# An antibody Fv against a bacterial cytochrome c

The surface covered by this antibody Fv lies on a cytochrome c from Alphaproteobacteria. It consists of a short loop, the start of the helix that follows it, and exposed faces of two other helices. Plausible as they may be, all structures and binding effects described here are computed, not measured.

Target sequence: MHAHGAGDQTVGIDPADVVIPPLEGAQAYGARVFAAKCVACHGELLTGVEGAGPPLLHDFYVPGHHSDGAIEAAVRRGAQAHHWPFGDMPAVKGLTGADIAAVIGYIRSVQQANGIR

Starting binder: VH: DVQLQESGPSLVKPSQTLSLTCSVTGDSITRDLWSWIRKFPGNRLEYMGYVNFFGEINYNPSLKSRISITRDTSKNQYYLDLNSVTTEDTATYYCANVPDFYWGQGTLVTVSA VL: DIVLTQSPATLSVTPGNSVSLSCRASQSISRYLHWYQQKSHESPRLLIKFASTLESGIPSRFSGSGSGTDFTLSINSVETEDFGMYFCQQDYDTPLTFGGGTKLEIK

The two are predicted to dock like this:
């Protein structure tokens, strides 16, 4: 779910149009971790979940706006709500550093396949 | 809040299997990474292994031939079996939720004839 | 295996003075380095997580710094309750590993 209002812009990708690229190695593992830890709030196709979390296939999350380090920090420590009405993101439990790196690689791979650069 | 409690024997004879139980309250063991760690006399800590949220097991290679970690999600417990123990396995054994930083109180296990 | 090397093995300090403890990793572990205090007969107590984040309830005289391979735990104005063992631990990759520890003792 993204923020809404009279000027609300759903710049995210329609789930029906999402491309999941071929995945190997760490990115395929990242997809498994994402499915287990992230989809409840961000959706199976990274398009967000109304009332729970924002789309990750969104220009707000390109590397120039949110670095890999910023995403990592949000996963480890949580994040305060800034741009979306979903409340704060809680820290995600049970992940090693390599797990988080794999998840980020997966997210970036899907972003790239869907024109989010 | 998550709490972990070790239980099992405090004395084990050489060549036997050391078996410990970790009882977890305050969270489901299917949601996190659950470890066994031991502290030797002389204060060296050794990571032994874990079961993760997928139910997959990772062992310290130095113990791989002797260690087994299992879980019972219905009891919210996970277990350590260490086979063929020697006096060098005398240590305080901890269950721990690492990297999320919850530790049990630890249980001293002495391996002695 | 990622080896964590702590130095010095023993550090003697007079209460009121400040100290720094070193932990060096055999490869980059980013910021996935955590510091624990352990006193006799107690479970390890988390002090600093992710290199520099102070754990809730830990006195502000403790701080951590570093990333990559070189990490430091600092204690400003050591108090008598601070004496004991200090361990670093990494959770960047498996197997998870601990440093050999630094014993902080009264001078």
């Amino acid at each position: 779910m993204h923020a809404h209002g009279a000027g609300d812009q759903t710049v995210g990708i329609d789930p029906a149009d999402v491309v999941i690229p071929p995945l190997e190695g760490a990115q395929a593992y990242g997809a498994r971790v994402f499915a287990a830890k992230c989809v409840a709030c961000h959706g199976e196709l990274l398009t967000g979940v109304e009332g729970a979390g924002p789309p990750l296939l969104h220009d707000f999350y390109v590397p120039g706006h949110h670095s890999d380090g910023a995403i990592e920090a949000a996963v480890r420590r949580g994040a305060q709500a800034h741009h979306w009405p979903f409340g704060d993101m809680p820290a995600v439990k049970g992940l090693t550093g390599a797990d988080i790196a794999a998840v980020i690689g997966y997210i970036r791979s899907v972003q790239q396949a869907n024109g989010i650069r | 809040d998550v709490q972990l409690q070790e239980s099992g024997p405090s004395l084990v004879k050489p060549s036997q299997t050391l078996s410990l139980t970790c009882s977890v309250t305050g969270d489901s063991i299917t949601r996190d990474l659950w470890s066994w760690i031991r502290k030797f006399p002389g204060n060296r800590l050794e990571y032994m292994g874990y079961v993760n949220f997928f139910g997959e097991i990772n062992y310290n290679p130095s113990l791989k031939s002797r260690i087994s970690i299992t879980r019972d999600t219905s009891k919210n417990q996970y277990y350590l079996d260490l086979n063929s123990v020697t006096t060098e396995d005398t240590a305080t054994y901890y269950c721990a939720n690492v990297p999320d930083f919850y530790w049990g109180q630890g249980t001293l296990v002495t391996v002695s004839a | 295996d990622i080896v964590l090397t702590q130095s010095p093995a023993t550090l003697s300090v007079t209460p009121g003075n400040s100290v720094s403890l070193s932990c060096r990793a055999s490869q980059s572990i980013s910021r996935y380095l955590h510091w624990y205090q352990q006193k006799s007969h107690e479970s390890p107590r988390l002090l600093i997580k992710f290199a520099s984040t102070l754990e809730s309830g830990i006195p502000s005289r403790f701080s951590g710094s570093g990333s990559g391979t070189d990490f430091t735990l600092s204690i400003n104005s050591v108090e008598t309750e601070d004496f004991g063992m200090y361990f670093c631990q990494q959770d960047y990759d498996t197997p998870l590993t601990f440093g050999g520890g630094t014993k902080l003792e009264i001078k």

Numbering runs sequentially along each chain, and binder residues are marked heavy or light. In the starting model, heavy Phe53 and Phe54 lie against the target helix spanning Arg32 to Lys37, and heavy Glu56 forms a salt bridge with target Arg32. Heavy Asp32 and Asp100 meet the target loop at Lys93 and Gly94. The light chain covers target Glu72 and Arg76 and makes backbone hydrogen bonds with target Gly97 and Ala98.

Each design mutates the running best, initially the starting binder, and is compared with it. Only improvements are carried forward.

## Contacts of the heavy and light loops

Applied to the starting binder, heavy L33I is predicted to disfavor binding. This CDR-H1 leucine only grazes target Gly94 and Thr96, and isoleucine adds just a faint touch on target Asp99. Light Asp91 gains contact with target Thr96, but heavy Asp32 and Asp100 lose their hydrogen bonds to the target Gly94 backbone. Branching closer to the main chain may disturb how these neighbors meet the loop.

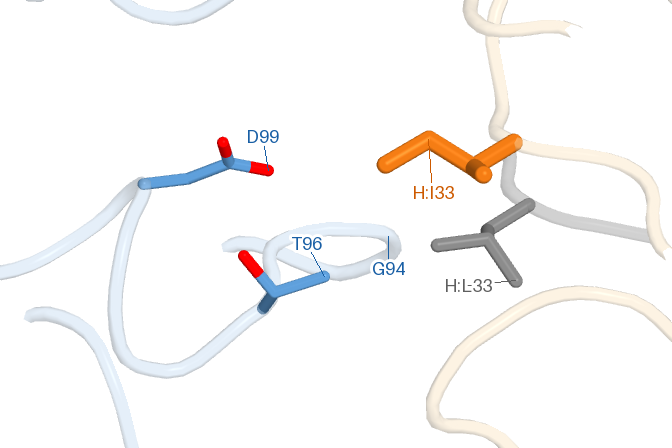
Heavy L33I beside target Gly94, Thr96 and Asp99, with the old side chain gray, the new one orange and target residues blue. Only one of the repeated predictions is pictured each time, with dashes for its possible hydrogen bonds; some don't hold up in repeat predictions, and the text doesn't count them.

If the binder undergoes light Y32N, its complex with the target is expected to form far less readily. The CDR-L1 tyrosine hydrogen-bonds to target Glu72 and lies against that residue and target Arg76, Gly97 and Ile100. Asparagine is polar too, but probably lacks the reach and breadth to span this patch. The variant cannot be placed reliably on the target.

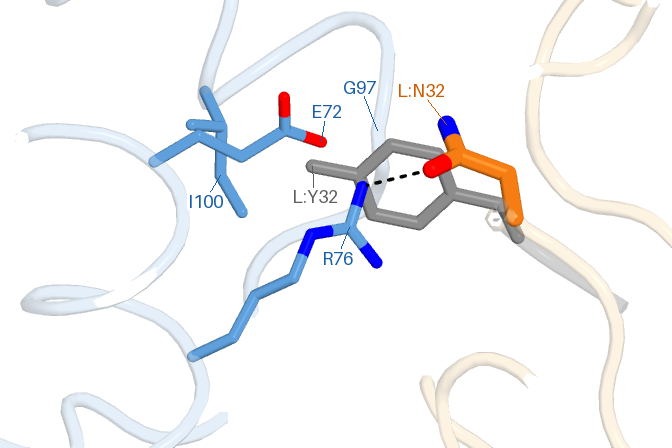
Light Y32N with target Glu72, Arg76, Gly97 and Ile100.

Once heavy N52D + F54D is made, the predicted interaction is severely undermined, and no dependable binding geometry emerges. In CDR-H2, heavy Asn52 has no stable contact, whereas heavy Phe54 covers target Arg32, Val33 and Ala36. Trading that ring for a carboxylate and adding another charge nearby could be costly, although this pair cannot apportion the blame.

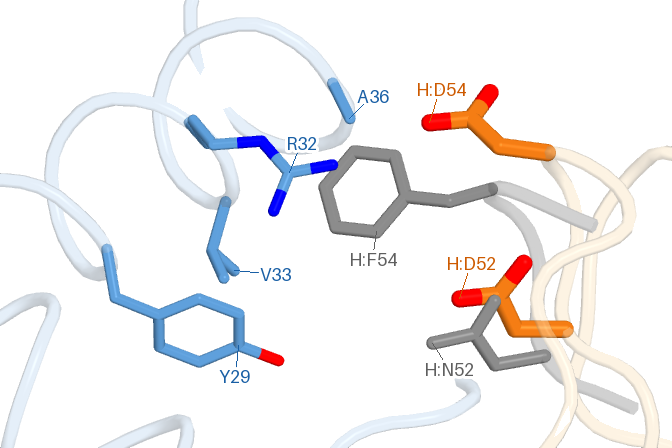
Heavy N52D + F54D, overlaid on the earlier pose, with target Tyr29, Arg32, Val33 and Ala36.

Applied to the running best, light L96F disfavors modelled binding. The CDR-L3 leucine makes no consistent target contact, and the variant's placement is uncertain, so contacts do not explain the loss. A larger ring might crowd the junction of the heavy and light domains.

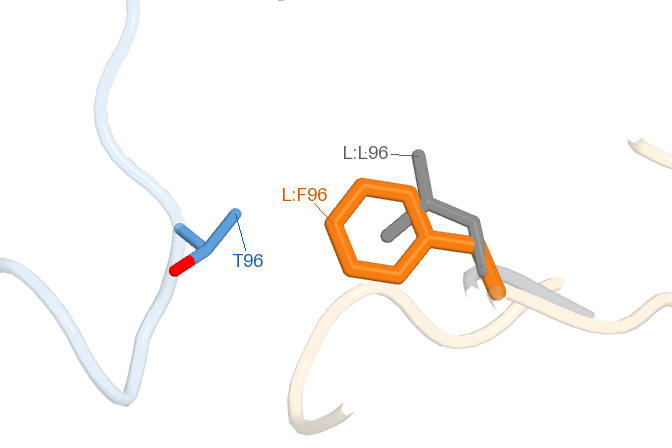
Light L96F, overlaid on the earlier pose, near target Thr96.

## CDR-H2 and the surrounding loops

With heavy E56F + light T94R, the complex is predicted to form more readily, and this design becomes the running best. Heavy position 56 exchanges its salt bridge with target Arg32 for ring packing against target Tyr29. That tyrosine also gains contact with heavy Phe54 and a hydrogen bond with heavy Asn52. In CDR-L3, arginine brushes target Tyr29 and Asp99 where threonine had no steady contact.

The heavy Asp32 hydrogen bond to target Gly94 lapses, as does heavy Phe54's contact with target Ala36. An aromatic cluster and a positive charge near an aspartate are both plausible gains, but neither mutation can take sole credit.

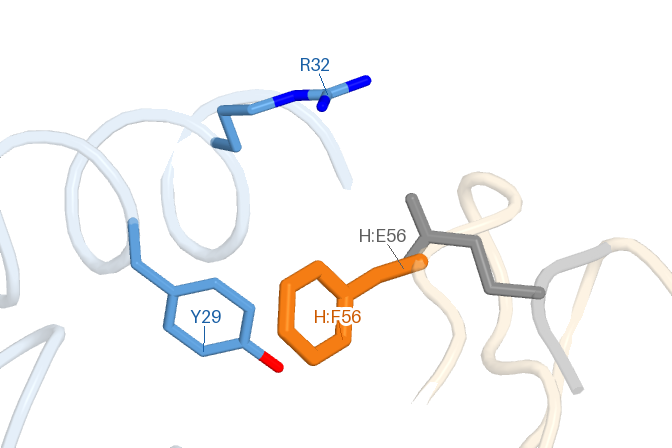
Heavy E56F with target Tyr29 and Arg32.

Once heavy D32Y is made, the computed interaction stays about as it is in the running best. The CDR-H1 aspartate now only skims target Gly94, and tyrosine finds no lasting contact. With little apparently lost or gained, aspartate stays.

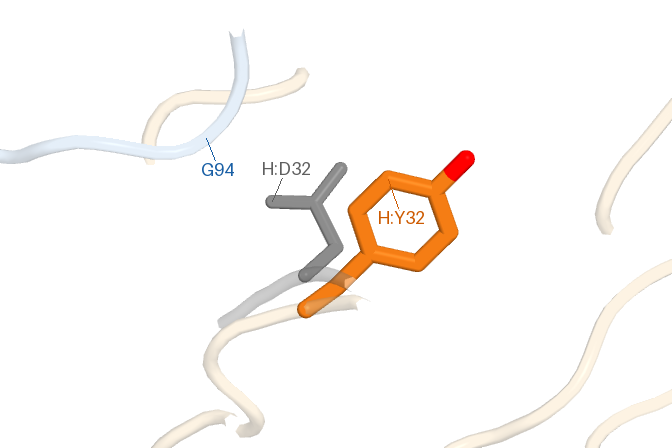
Heavy D32Y near target Gly94.

Applied to the running best, heavy L33G + F53I is predicted to disfavor binding. Glycine retains only a marginal touch on target Gly94. Heavy Phe53 covers target Val33, Ala36, Lys37 and Leu95, whereas isoleucine sits on target Lys93, Gly94 and Leu95, with a backbone hydrogen bond to Gly94.

The binder shifts: heavy Tyr50 gains hydrogen bonds to target Thr96 and Asp99, while heavy Phe54 leaves target Tyr29 and Arg32, and heavy Arg31 loses its backbone hydrogen bond to target Lys37. The new contacts seem a poor exchange for the helix, whichever mutation drives the move.

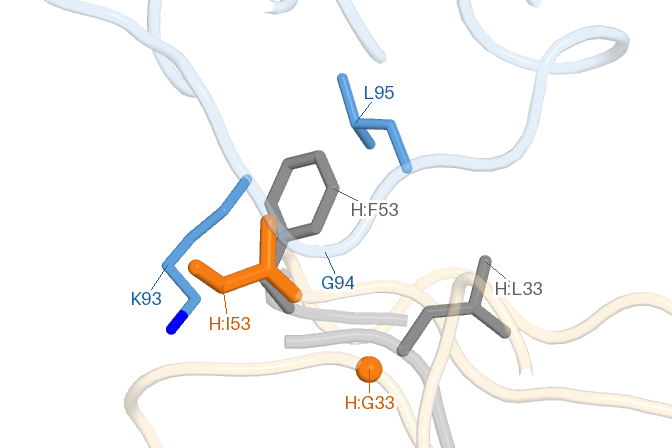
Heavy L33G + F53I, with the old binder overlaid on the new pose, beside target Lys93, Gly94 and Leu95.

If the binder undergoes heavy F53N, the complex is expected to form much less readily, and its geometry becomes unreliable. Phenylalanine bridges helix and loop across target Val33, Ala36, Leu95 and Lys37, whose side chain is largely hydrocarbon. A small amide is probably a poor cover for so nonpolar a surface.

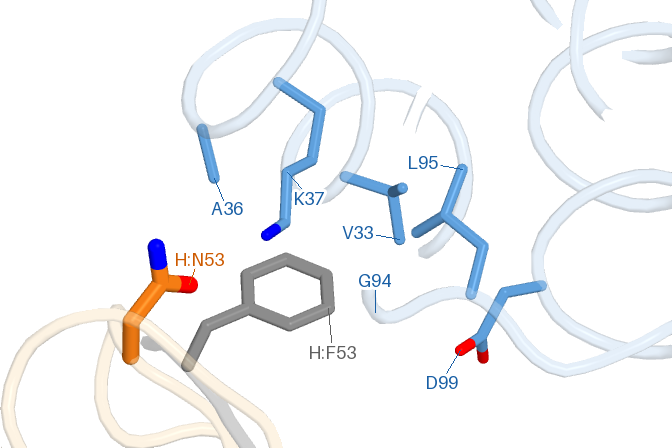
Heavy F53N with target Val33, Ala36, Lys37, Gly94, Leu95 and Asp99.

Once light D93Y is made, the predicted interaction is essentially preserved. This CDR-L3 aspartate has only a glancing contact with target Ala98, and tyrosine makes no steady one. Neighboring light Tyr92 gains packing on target Gly97 but loses its backbone hydrogen bond to target Ala98. These changes may offset each other, and aspartate is kept.

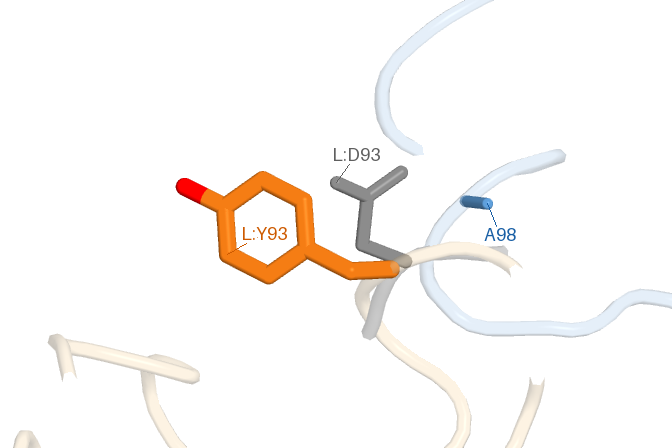
Light D93Y near target Ala98.

Applied to the running best, heavy F54E + light D91I strongly disfavors computed binding, leaving no trustworthy model of the complex. Heavy Phe54 rests on target Tyr29, Arg32 and Val33. Light Asp91 touches target Thr96 and bonds, backbone to backbone, with target Gly97. Glutamate removes an aromatic surface, while isoleucine might distort CDR-L3; either or both could be responsible.

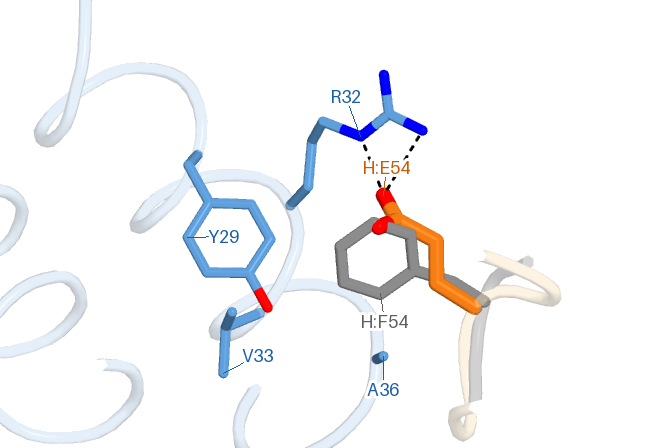
Heavy F54E with target Tyr29, Arg32, Val33 and Ala36.

With heavy N52Y, the complex is predicted to form far less readily. The asparagine now hydrogen-bonds to target Tyr29 alongside the CDR-H2 phenylalanines. The variant has no reliable placement, but a bulky ring plausibly both breaks that bond and crowds the cluster.

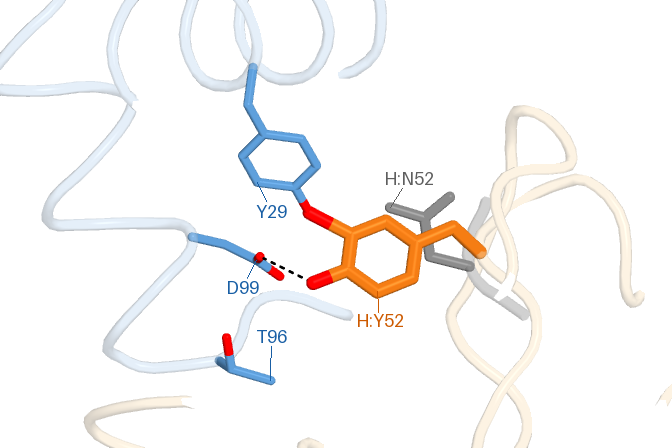
Heavy N52Y with target Tyr29, Thr96 and Asp99.

## The heavy chain at the target's Gly94 loop

Once heavy L33S is made, the predicted interaction is strengthened, giving a new running best. Leucine only brushes target Gly94, Thr96 and Asp99, and serine has no steady contact. Light Arg31 gains packing on target Arg76, while heavy Arg31 loses its backbone hydrogen bond to target Lys37.

These contacts do not readily explain the gain. A small polar residue may fit beside the loop more easily than leucine or isoleucine. The earlier glycine, tested only alongside heavy F53I, cannot settle whether small size is enough.

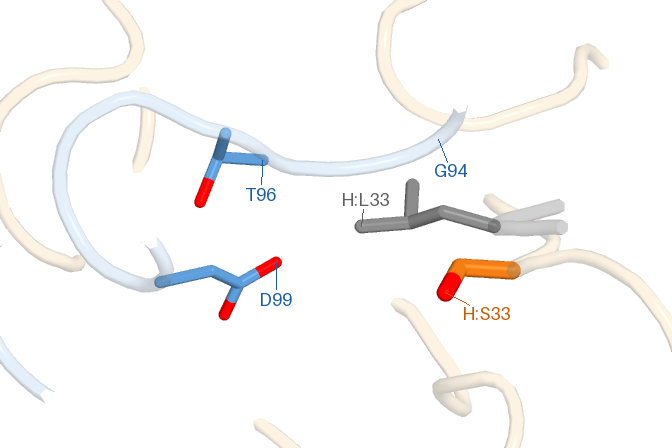
Heavy L33S near target Gly94, Thr96 and Asp99.

Applied to the running best, heavy P99I favors modelled binding and is carried forward. The CDR-H3 proline contacts target Gly94 and Leu95, and isoleucine only Gly94. Around it, however, heavy Asp32 and Ser33 now hydrogen-bond to the target Gly94 backbone, and heavy Arg31 regains its bond to target Lys37. The light chain gives up some packing on target Arg76, Thr96 and Ile100. Removing proline's constraint while staying nonpolar may let the heavy loops settle better.

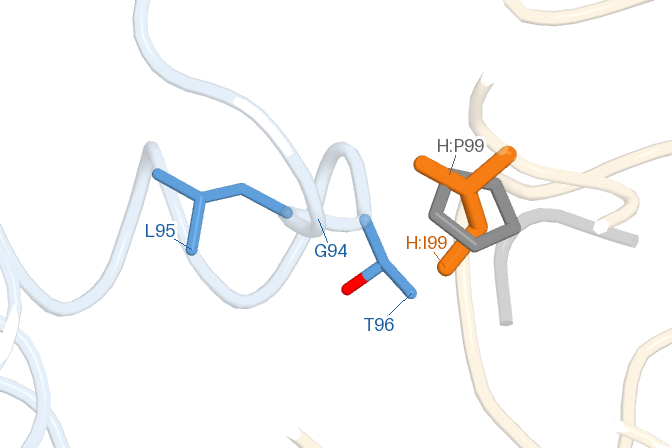
Heavy P99I with target Gly94, Leu95 and Thr96.

If the binder then undergoes heavy I99N, the complex is expected to form much less readily. Asparagine replaces packing on target Gly94 with a hydrogen bond to its backbone, and light Tyr32 regains target Ile100. But heavy Asp100 loses its hold on target Lys93 and Gly94, and heavy Phe54 leaves target Ala36. Since proline and isoleucine both fare better, nonpolar packing here seems worth more than the new bond.

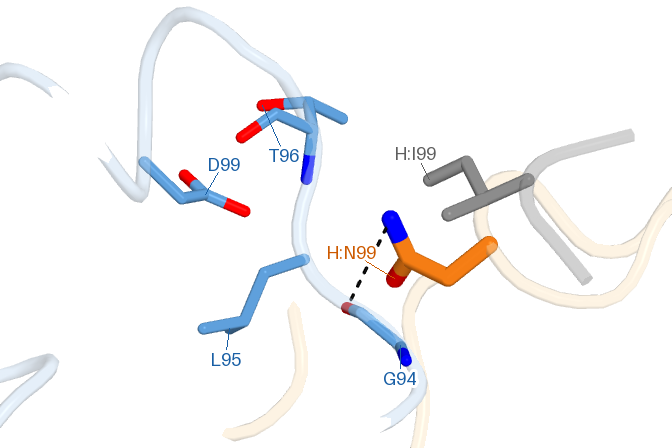
Heavy I99N with target Gly94, Leu95, Thr96 and Asp99.

## Across the helices and the loop

Once heavy F54D is made, the computed interaction is greatly undermined. Phenylalanine covers target Tyr29, Arg32, Val33 and Ala36, whereas aspartate scarcely reaches Arg32. Contacts accumulate on target Thr96, but heavy Asp32, Ser33 and Asp100 lose contacts with target Lys93 or Gly94. Tested alone, this mutation suggests that a nearby arginine does not make a carboxylate a substitute for the ring, consistent with both earlier paired designs at this position.

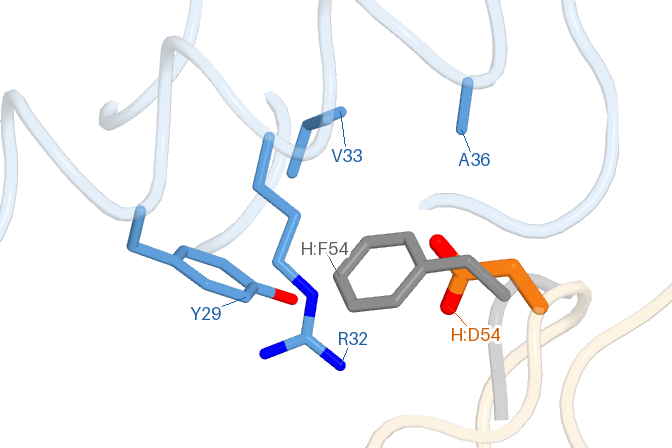
Heavy F54D with target Tyr29, Arg32, Val33 and Ala36.

Applied to the running best, light R94E is predicted to disfavor binding sharply. By this stage the arginine forms a salt bridge with target Asp99. Glutamate would remove it and bring like charges together, a likely reason that the variant finds no convincing placement.

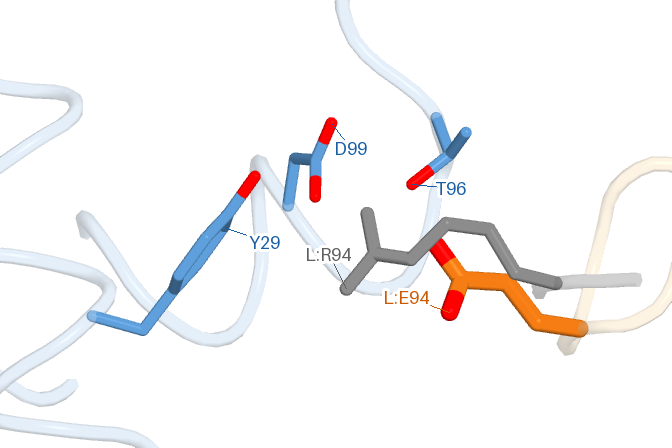
Light R94E, overlaid on the earlier pose, with target Tyr29, Thr96 and Asp99.

With light Y92L, the complex is expected to form about as readily, so tyrosine stays. Both residues lie against target Gly97 and make backbone hydrogen bonds to target Gly97 and Ala98. This part of CDR-L3 appears to work mainly through its main chain, which leucine supplies equally well.

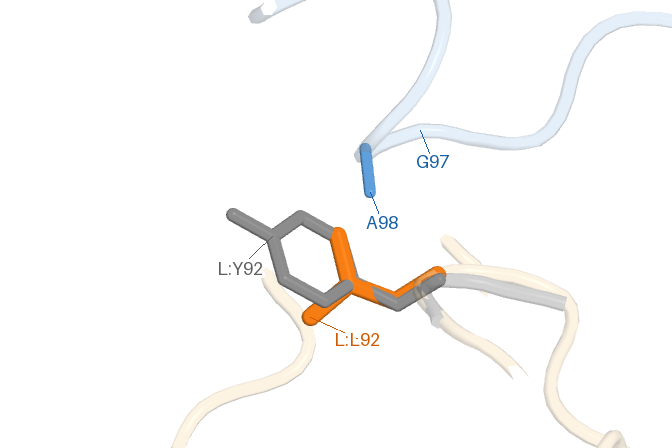
Light Y92L with target Gly97 and Ala98.

Once heavy D100N is made, the predicted interaction is severely undermined. The CDR-H3 aspartate rests against target Lys93 and hydrogen-bonds to the target Gly94 backbone, while asparagine holds no steady contact. The side chains are nearly the same size, so the negative charge probably matters, both near the lysine and for accepting a strong hydrogen bond.

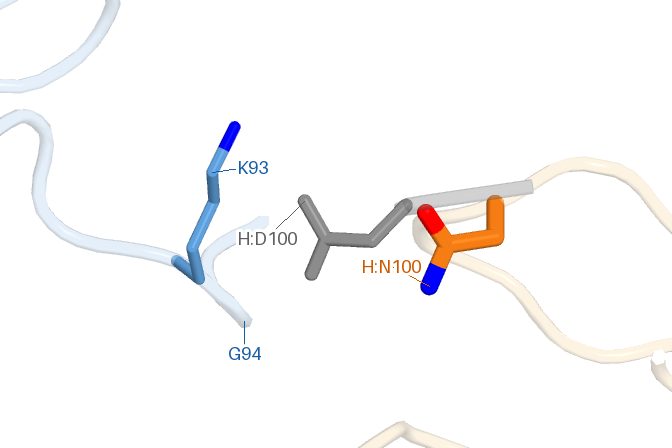
Heavy D100N with target Lys93 and Gly94.

## The interface as a whole

The best design carries heavy L33S + E56F + P99I and light T94R. It is predicted to bind far better than the starting binder, and its interface is modelled with confidence.

Final binder: VH: DVQLQESGPSLVKPSQTLSLTCSVTGDSITRDSWSWIRKFPGNRLEYMGYVNFFGFINYNPSLKSRISITRDTSKNQYYLDLNSVTTEDTATYYCANVIDFYWGQGTLVTVSA VL: DIVLTQSPATLSVTPGNSVSLSCRASQSISRYLHWYQQKSHESPRLLIKFASTLESGIPSRFSGSGSGTDFTLSINSVETEDFGMYFCQQDYDRPLTFGGGTKLEIK

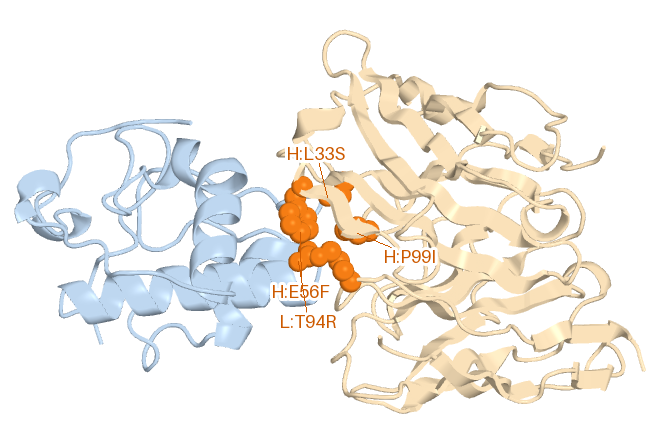
The whole final complex, with the target pale blue, the binder pale orange and side chains that differ from the start as orange spheres.

On the target helix from Tyr29 to Lys37, the predictions favor broad aromatic cover from heavy Phe53 and Phe54, with compact heavy Asn52 bonding to target Tyr29. Heavy Phe56 extends that cover, although its benefit is seen only together with light Arg94. At the target's Lys93 and Gly94, they favor a negative charge at heavy 100, a nonpolar residue such as isoleucine at heavy 99, and a small serine at heavy 33.

On the light chain, they favor tyrosine at position 32 across target Glu72 and Arg76, arginine at 94 facing target Asp99, and a CDR-L3 backbone paired with target Gly97 and Ala98. Light 92 and 93 tolerate the substitutions tried, as does heavy 32 before its hydrogen bond returns.

The predictions argue against small polar or acidic replacements for heavy Phe53, heavy Phe54 and light Tyr32, extra bulk at heavy 52 or light 96, isoleucine at heavy 33, asparagine at heavy 99 or 100, and a negative charge at light 94.